The surface covered by the nanobody on venom protein family 3 protein 2, from Lethocerus distinctifemur, was formed by two stretches of the target chain. One was a strand with a hydrophobic middle and a charged residue at each end. The other alternated between strand and loop and carried several aromatic residues, a proline and an aspartate.

Target sequence: MKYLVTILLLALAAQYSHQADCDAKGSHDSVWGTRHPTDKVIYEKRVKLDYKILRKQSVDVYFPPKGSFNDYVISRIEAYDQQSDGTGGCAFISNGGVGQTAVTFHLKTQRGEGLDFLIKIYAQK

Starting nanobody: QVQLVESGGGSVQAGGSLRLSCAASGRTSDDWAMAWFRQAPGKERENVAVIFGGGSIRYYAESVKGRFTISRDNAKNTVYLQMNSLKPEDTAVYYCAALTSRNWFSTDPKDFNYWGQGTQVTVSS

The predicted pose of the binder on its target:
């Protein structure tokens, strides 16, 4: 019984993260991990997509940038939606993240809208 | 009011090694990206390596990957380029450069705010 419930909870969590939509209005800020007194911002990137009429769009963003190597473990990730009028996109992690040295973001727009995110990545030395 | 001064250039036979240093002075910041570029006679200035994220993230041009190592000593405000297994095509003037955008990365010379005067590296057959 315990193992069946545990497996079901893990499967539901994975399914929810994969199926997350970007349909609700509002701010779509996302935060993973926690601040530590000694962590530092090691990367900032602004990601913008212009709207396309009647279409949903998505883009993958890779950290560290292609051809680069990051030595420090990610402690916190912040993705701030710069379109605070309710038209902003949503940010998801599709690979890596806190506790790892790499992360892949999957950014989605609302239908007919663009996106504009400020991504900050923190690491502990 | 920032100054970058390269040293360590010289002549070496193919297969040899050199270590370049770039000493920074003035109002500097450890969250700047620091880079090495090179320019051979009659060619455009090209990126060799970049170190950013406070020293945690390193990028290398494909032509030097596995042979060159960029490193940084923030206490000395100095960036190094260790060049091993040198080839005649590595012959160029090597420039140190700084990109002052916080925690950002580029390989385009036009994005860099401060430049050293360059140091000659000559690799003979």
């Amino acid at each position: 019984m315990k193992y069946l419930v545990t497996i079901l909870l893990l499967a539901l969590a994975a399914q929810y993260s994969h199926q997350a939509d970007c349909d609700a209005k509002g701010s779509h800020d996302s935060v993973w991990g926690t601040r530590h007194p000694t962590d530092k911002v090691i990367y900032e990137k602004r990601v913008k997509l212009d709207y396309k009429i009647l279409r949903k769009q998505s883009v993958d963003v890779y950290f560290p940038p292609k051809g680069s190597f990051n030595d420090y473990v990610i402690s916190r990730i912040e993705a701030y939606d710069q379109q605070s009028d309710g038209t902003g996109g949503c940010a998801f992690i599709s690979n890596g993240g806190v506790g790892q040295t790499a992360v892949t973001f999957h950014l989605k727009t609302q239908r007919g809208e663009g996106l504009d995110f400020l991504i900050k990545i923190y690491a502990q030395k | 009011q920032v100054q970058l001064v390269e040293s360590g250039g010289g002549s070496v036979q193919a297969g040899g090694s050199l270590r370049l240093s770039c000493a920074a002075s003035g109002r500097t910041s450890d969250d700047w990206a620091m880079a090495w570029f090179r320019q051979a006679p009659g060619k455009e200035r090209e990126n060799v390596a970049v170190i950013f994220g406070g020293g945690s993230i390193r990028y290398y041009a494909e032509s030097v990957k596995g042979r060159f190592t960029i490193s940084r000593d923030n206490a000395k405000n100095t960036v190094y380029l260790q060049m091993n297994s040198l080839k005649p095509e590595d012959t160029a003037v090597y420039y140190c450069a700084a990109l002052t955008s916080r925690n950002w990365f580029s390989t385009d010379p036009k994005d860099f705010n401060y430049w050293g005067q360059g140091t000659q590296v000559t690799v003979s057959s």

All structures and binding outcomes were computed, and none was measured. Residues are numbered sequentially along each chain, not by an antibody scheme.

In the starting model, the binder's CDR2 lay mainly along target F63–Y72, and its CDR3 mainly along target V41–E44. Each mutant was compared with its parent, the best design up to that point. All mutations were in the binder.

## Mutant 1: R58->V

R58->V was predicted to impair binding severely. In the parent, R58 in CDR2 made a backbone hydrogen bond with target F69 and a salt bridge with target D71. Valine retains the backbone groups but is short and uncharged, so loss of the ion pair was a likely cause. The mutant could not be placed reliably on the target and was discarded.

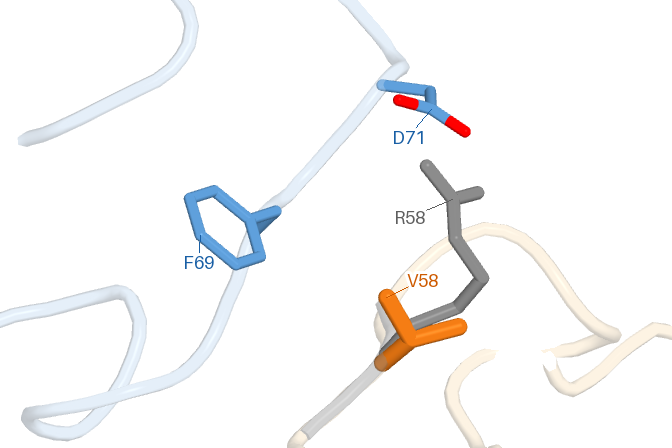
R58->V overlaid on the parent's pose, with the old side chain in gray, the new one in orange and target F69 and D71 in blue. Throughout, dashed lines are the polar contacts of just the one model drawn; the text follows the consensus of the predictions, so the two can differ.

## Mutant 2: R58->Q

With R58->Q, computed binding again went down sharply, and no dependable binding geometry emerged. Glutamine is longer than valine and can donate hydrogen bonds, but it cannot form a salt bridge with target D71. Together, the two substitutions suggested that polarity was insufficient here and that arginine's charge, perhaps with its reach, mattered.

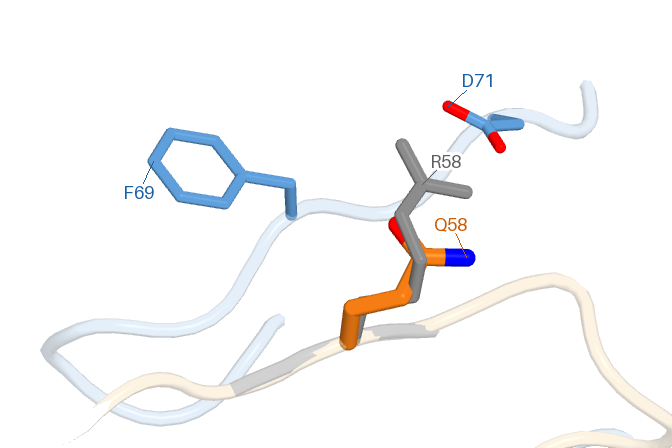
R58->Q superimposed on the parent's pose, beside target F69 and D71.

## Mutant 3: F52->L

F52->L was inferior to the parent by the score. The ring of F52, in CDR2, had rested against target Y43 and P65, spanning both stretches of the site. Leucine is also hydrophobic, but it lacks the broad, flat face that suits packing against tyrosine and proline rings. This could explain the decline, although the mutant's placement was too uncertain to show its contacts.

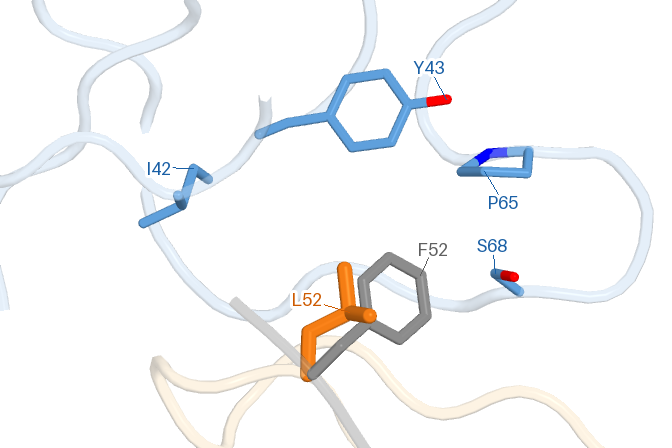
F52->L overlaid on the parent's pose, with target I42, Y43, P65 and S68.

## Mutant 4: Y59->I + N103->Q

Y59->I + N103->Q was predicted to destabilize the complex. Binder Y59 had lain over target G67 and S68. In CDR3, N103 had fitted against target V41, I42 and Y43, hydrogen bonding to the backbone of V41 and pairing its own backbone with that of E44. Isoleucine removed a flat ring, and glutamine's extra methylene may have displaced a well-positioned amide. The mutant had no reliable pose, and the two effects could not be separated.

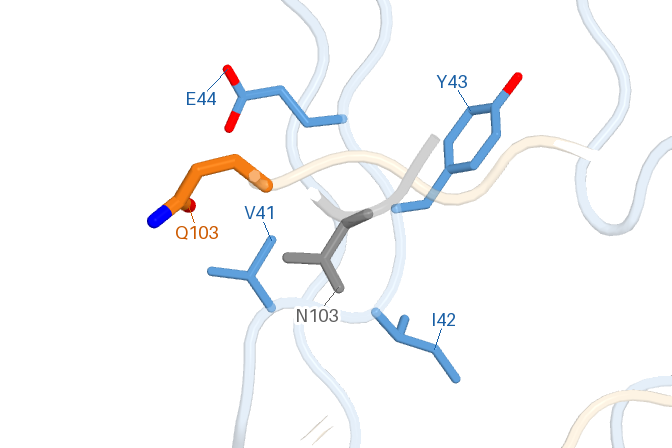
N103->Q beside target V41, I42, Y43 and E44.

## Mutant 5: S56->R

S56->R was predicted to be highly damaging. S56 in CDR2 had formed a backbone hydrogen bond with target D71 while lying against Y72. An arginine near an aspartate might seem favorable, but the close approach of the two backbones may have left little room for so large a side chain. The model gave no trustworthy arrangement in which to check this.

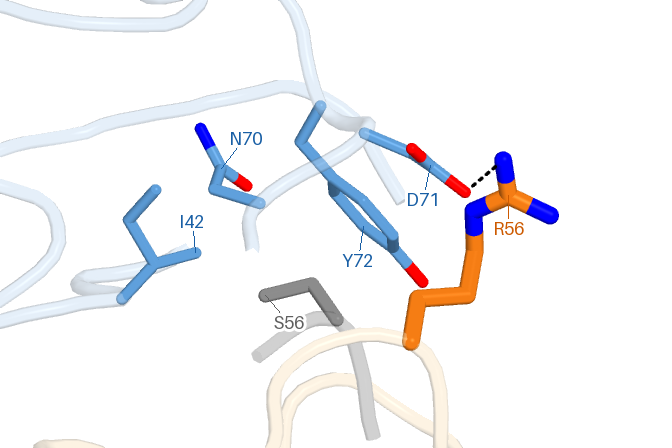
S56->R with target I42, N70, D71 and Y72.

## Mutant 6: F52->W + S56->G

Computed binding went down with F52->W + S56->G, and the binder shifted on the target. W52 only grazed target I42, whereas phenylalanine had packed against Y43 and P65. G56 kept the backbone bond to target D71 but exchanged packing on Y72 for a backbone hydrogen bond to it.

Elsewhere, binder G53 gained a hydrogen bond to target Y72, and binder F105 reached target Y43. However, binder I57 left target F63, and binder N103 lost its bond to target V41 and its contact with I42. The new interactions apparently did not compensate for those lost, though neither mutation could be blamed alone.

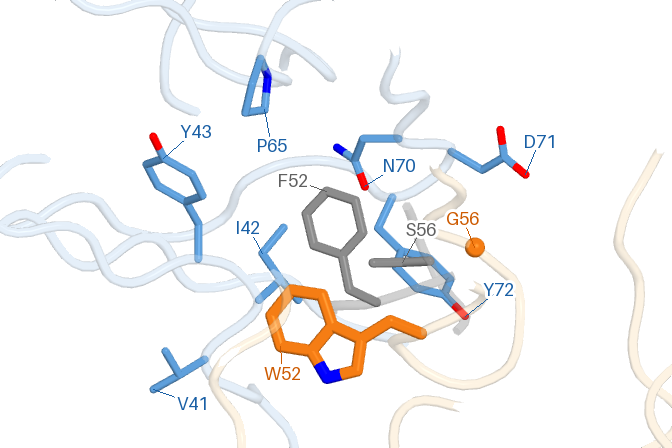
F52->W + S56->G among target I42, Y43, P65, D71 and Y72.

## Mutant 7: R102->K

R102->K was predicted to be tolerated, leaving computed binding essentially unchanged. R102 in CDR3 had formed a salt bridge with target E44 but also sat near the like charge of target K120. Lysine made only marginal contact with E44. Either the salt bridge contributed little, or its loss was offset by reduced repulsion. The parent, with arginine, was retained.

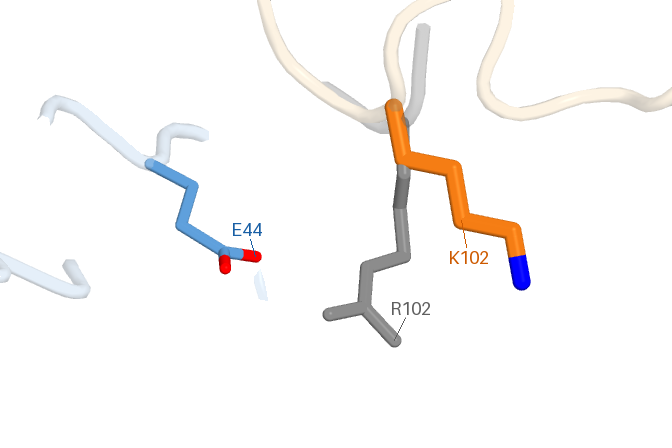
R102->K next to target E44.

## Mutant 8: S56->A

S56->A was predicted to improve binding, and this mutant became the parent. Alanine preserved the backbone hydrogen bond with target D71 and the packing against Y72, and it added contact with target I42. Removing the hydroxyl left a small nonpolar side chain, which probably suited these hydrophobic neighbors while still letting the backbones meet.

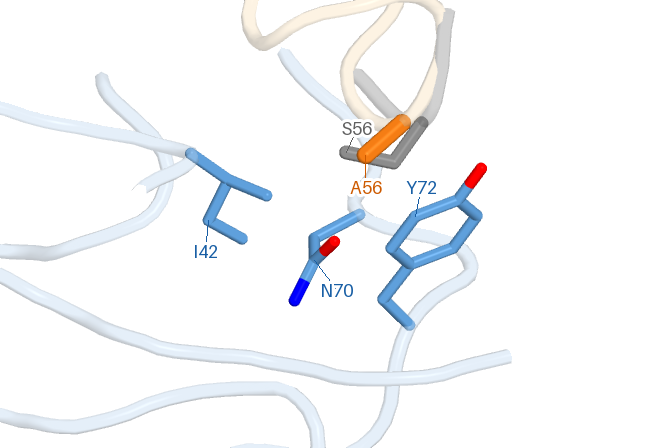
S56->A with target I42, N70 and Y72.

## Mutant 9: A56->Y + I57->K

A56->Y + I57->K was far inferior to the new parent by the score. Binder A56 had touched target I42 and Y72, and binder I57 had nestled against target I42, F63 and N70. Tyrosine may have crowded the first site, while lysine brought a charge to the largely nonpolar second. Either could have been responsible, and no convincing pose was available to distinguish them.

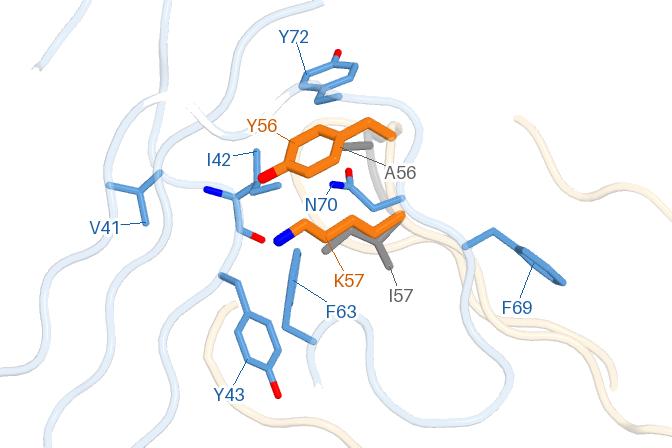
A56->Y + I57->K laid onto the parent's pose, near target I42, F63, N70 and Y72.

## Mutant 10: F52->Y + G53->S

F52->Y + G53->S was predicted to destabilize the complex greatly. Y52 hydrogen bonded to target S68 in place of the former packing on Y43 and P65. S53 pressed against target I42 and bonded to its backbone, where glycine had scarcely made contact. Meanwhile, in CDR3, N103 lost contact with target I42 and F105 with target P65. Polar groups must shed water to bond across an interface, so the new hydrogen bonds may have been a poor exchange for the lost packing.

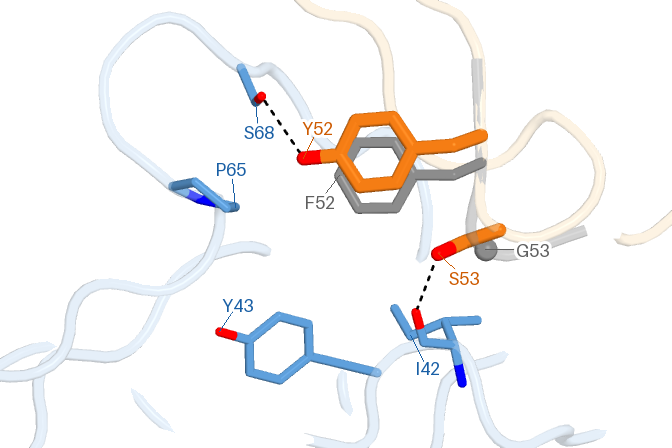
F52->Y + G53->S beside target I42, Y43, P65 and S68.

## Mutant 11: I57->E + Y59->T

For I57->E + Y59->T, computed binding fell steeply, and the binder's position was left unresolved. Glutamate introduced a carboxylate where isoleucine had met target I42, F63 and N70, and threonine offered much less surface than tyrosine to cover target G67 and S68. Both signs of charge at position 57 had now accompanied large predicted losses, though each came with another mutation.

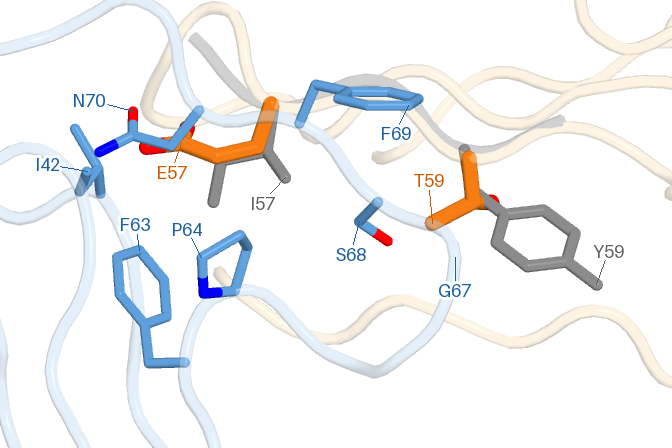
I57->E + Y59->T superimposed on the parent's pose, with target I42, F63, G67, S68 and N70.

## Mutant 12: Y59->G

Y59->G on its own was predicted to impair binding strongly. The parent's tyrosine had covered target G67 and S68, small residues that leave their backbone accessible to a flat ring. Glycine removed that cover and probably made the binder chain more flexible beside R58. Both effects were plausible, but the mutant yielded no well-defined complex to inspect.

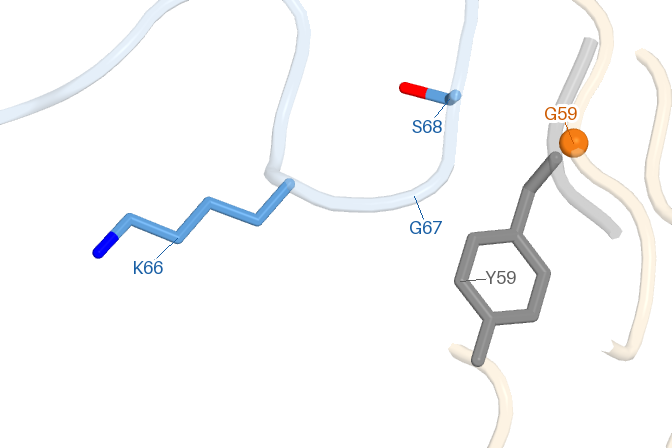
Y59->G near target K66, G67 and S68.

## Mutant 13: G54->V + W104->M

G54->V + W104->M was predicted to be advantageous, and both mutations were carried forward. In CDR2, G54 had only brushed target K40 and Y72, whereas valine packed against K40, whose long aliphatic stem can accept a nonpolar partner. In CDR3, W104 had made no persistent target contact, and methionine touched target E44 only lightly.

The neighboring binder N103 gained packing and a hydrogen bond with E44 and recovered the backbone pairing seen in the starting design. Replacing the bulky tryptophan may have let CDR3 settle against the strand, but neither mutation was tested alone.

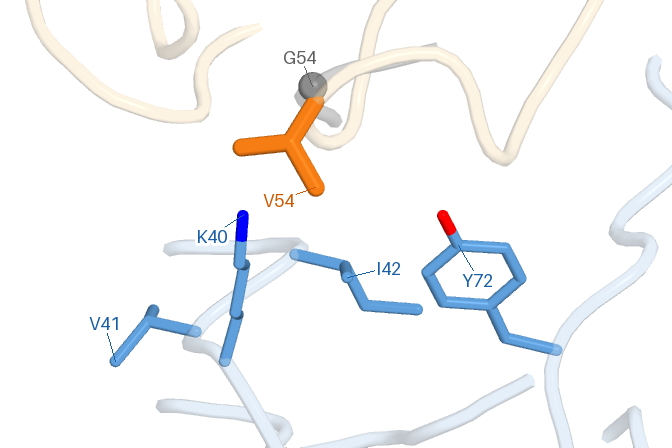
G54->V with target K40, V41, I42 and Y72.

## Mutant 14: A56->G

A56->G sent computed binding far below that of the updated parent. There, alanine lay against target Y72 and shared a backbone hydrogen bond with D71, but the glycine mutant could not be positioned with confidence. Deleting the methyl group presumably cost both packing and backbone restraint. Taken with the serine and arginine results, this suggested that position 56 needed a side chain, but a small one.

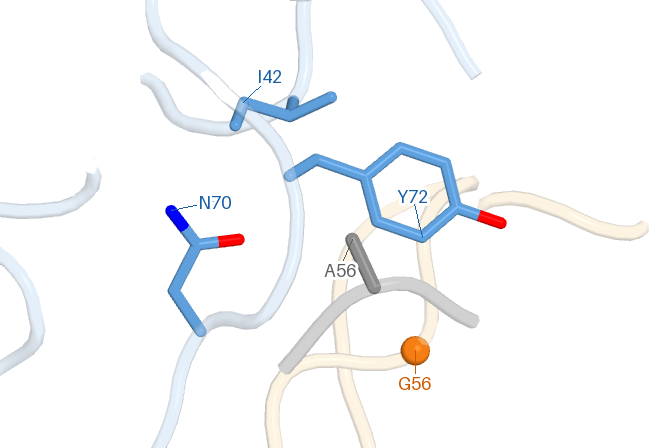
A56->G beside target I42, N70 and Y72.

## Mutant 15: G53->S

G53->S alone was predicted to be severely damaging. The parent's glycine made only glancing contact with target I42, and the mutant had no reliable pose, so the contacts did not explain the result. Glycine may have permitted a CDR2 conformation or a close approach that serine disturbed. The same substitution could therefore have contributed to the decline of mutant 10.

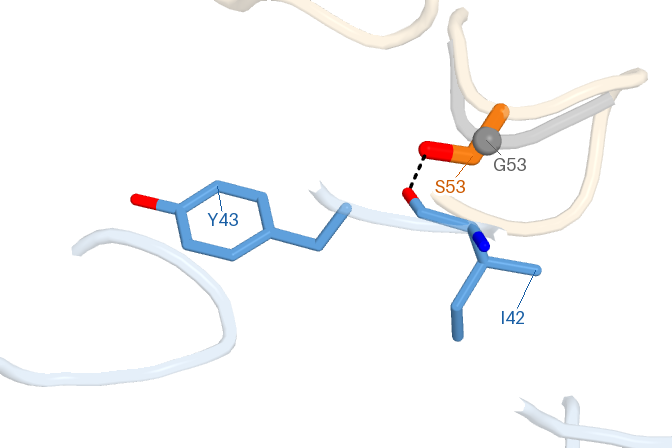
G53->S next to target I42 and Y43.

## Mutant 16: G53->S + I57->G

By the score, G53->S + I57->G was greatly inferior to the parent, and its binding geometry was uncertain. Glycine at binder position 57 removed the side chain that had rested on target F63 and N70. Because G53->S had already caused a large predicted loss by itself, the separate cost of removing isoleucine could not be judged.

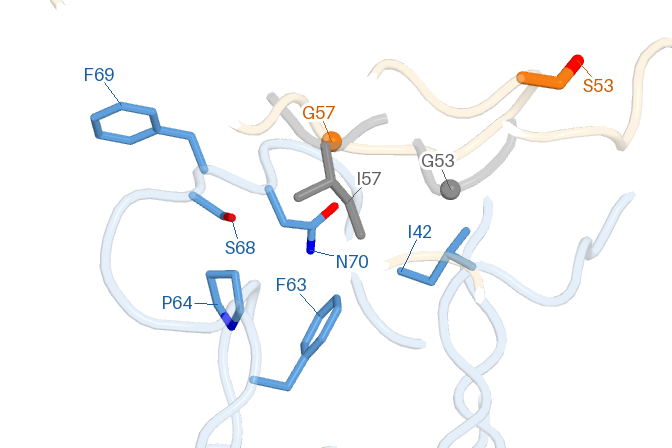
G53->S + I57->G among target I42, F63, S68 and N70.

## Final design

The best design was mutant 13, which carried S56->A + G54->V + W104->M relative to the start.

Final sequence: QVQLVESGGGSVQAGGSLRLSCAASGRTSDDWAMAWFRQAPGKERENVAVIFGVGAIRYYAESVKGRFTISRDNAKNTVYLQMNSLKPEDTAVYYCAALTSRNMFSTDPKDFNYWGQGTQVTVSS

It was predicted to bind far better than the starting nanobody, and its interface was modelled with confidence. Alongside the CDR contacts, framework residue Y60 of the binder lay against target F69.

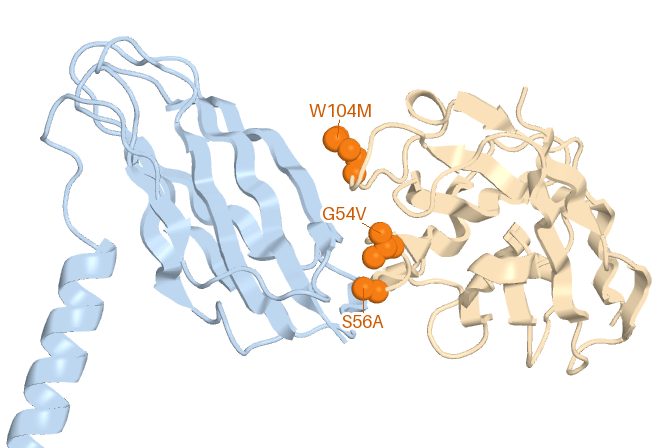
The whole final complex, with the target in pale blue, the binder in pale orange and side chains that differ from the start as orange spheres.

## What the predictions favored

The predictions favored a CDR2 whose backbone paired with target F69 and D71 through binder positions 58 and 56. Position 58 was best served by arginine, which reached D71, and position 56 by alanine. The preferred neighbors were phenylalanine at 52 against target Y43 and P65, glycine at 53, and tyrosine at 59 over target G67 and S68. Hydrophobic isoleucine at 57 appeared to suit target F63, although that evidence came only from double mutants.

Along the target's K40–E44 strand, binder N103 supplied packing and hydrogen bonds, and valine at 54 with methionine at 104 was favored as a pair. Binder position 102 accepted arginine or lysine. Binder F105, never mutated, added aromatic contact with target P65.

The predictions argued against neutralizing position 58, placing either bulk or glycine at 56, replacing G53 with serine, removing the rings at 52 or 59 and, less certainly, introducing charge at 57. They also disfavored gaining hydrogen bonds at the expense of existing packing.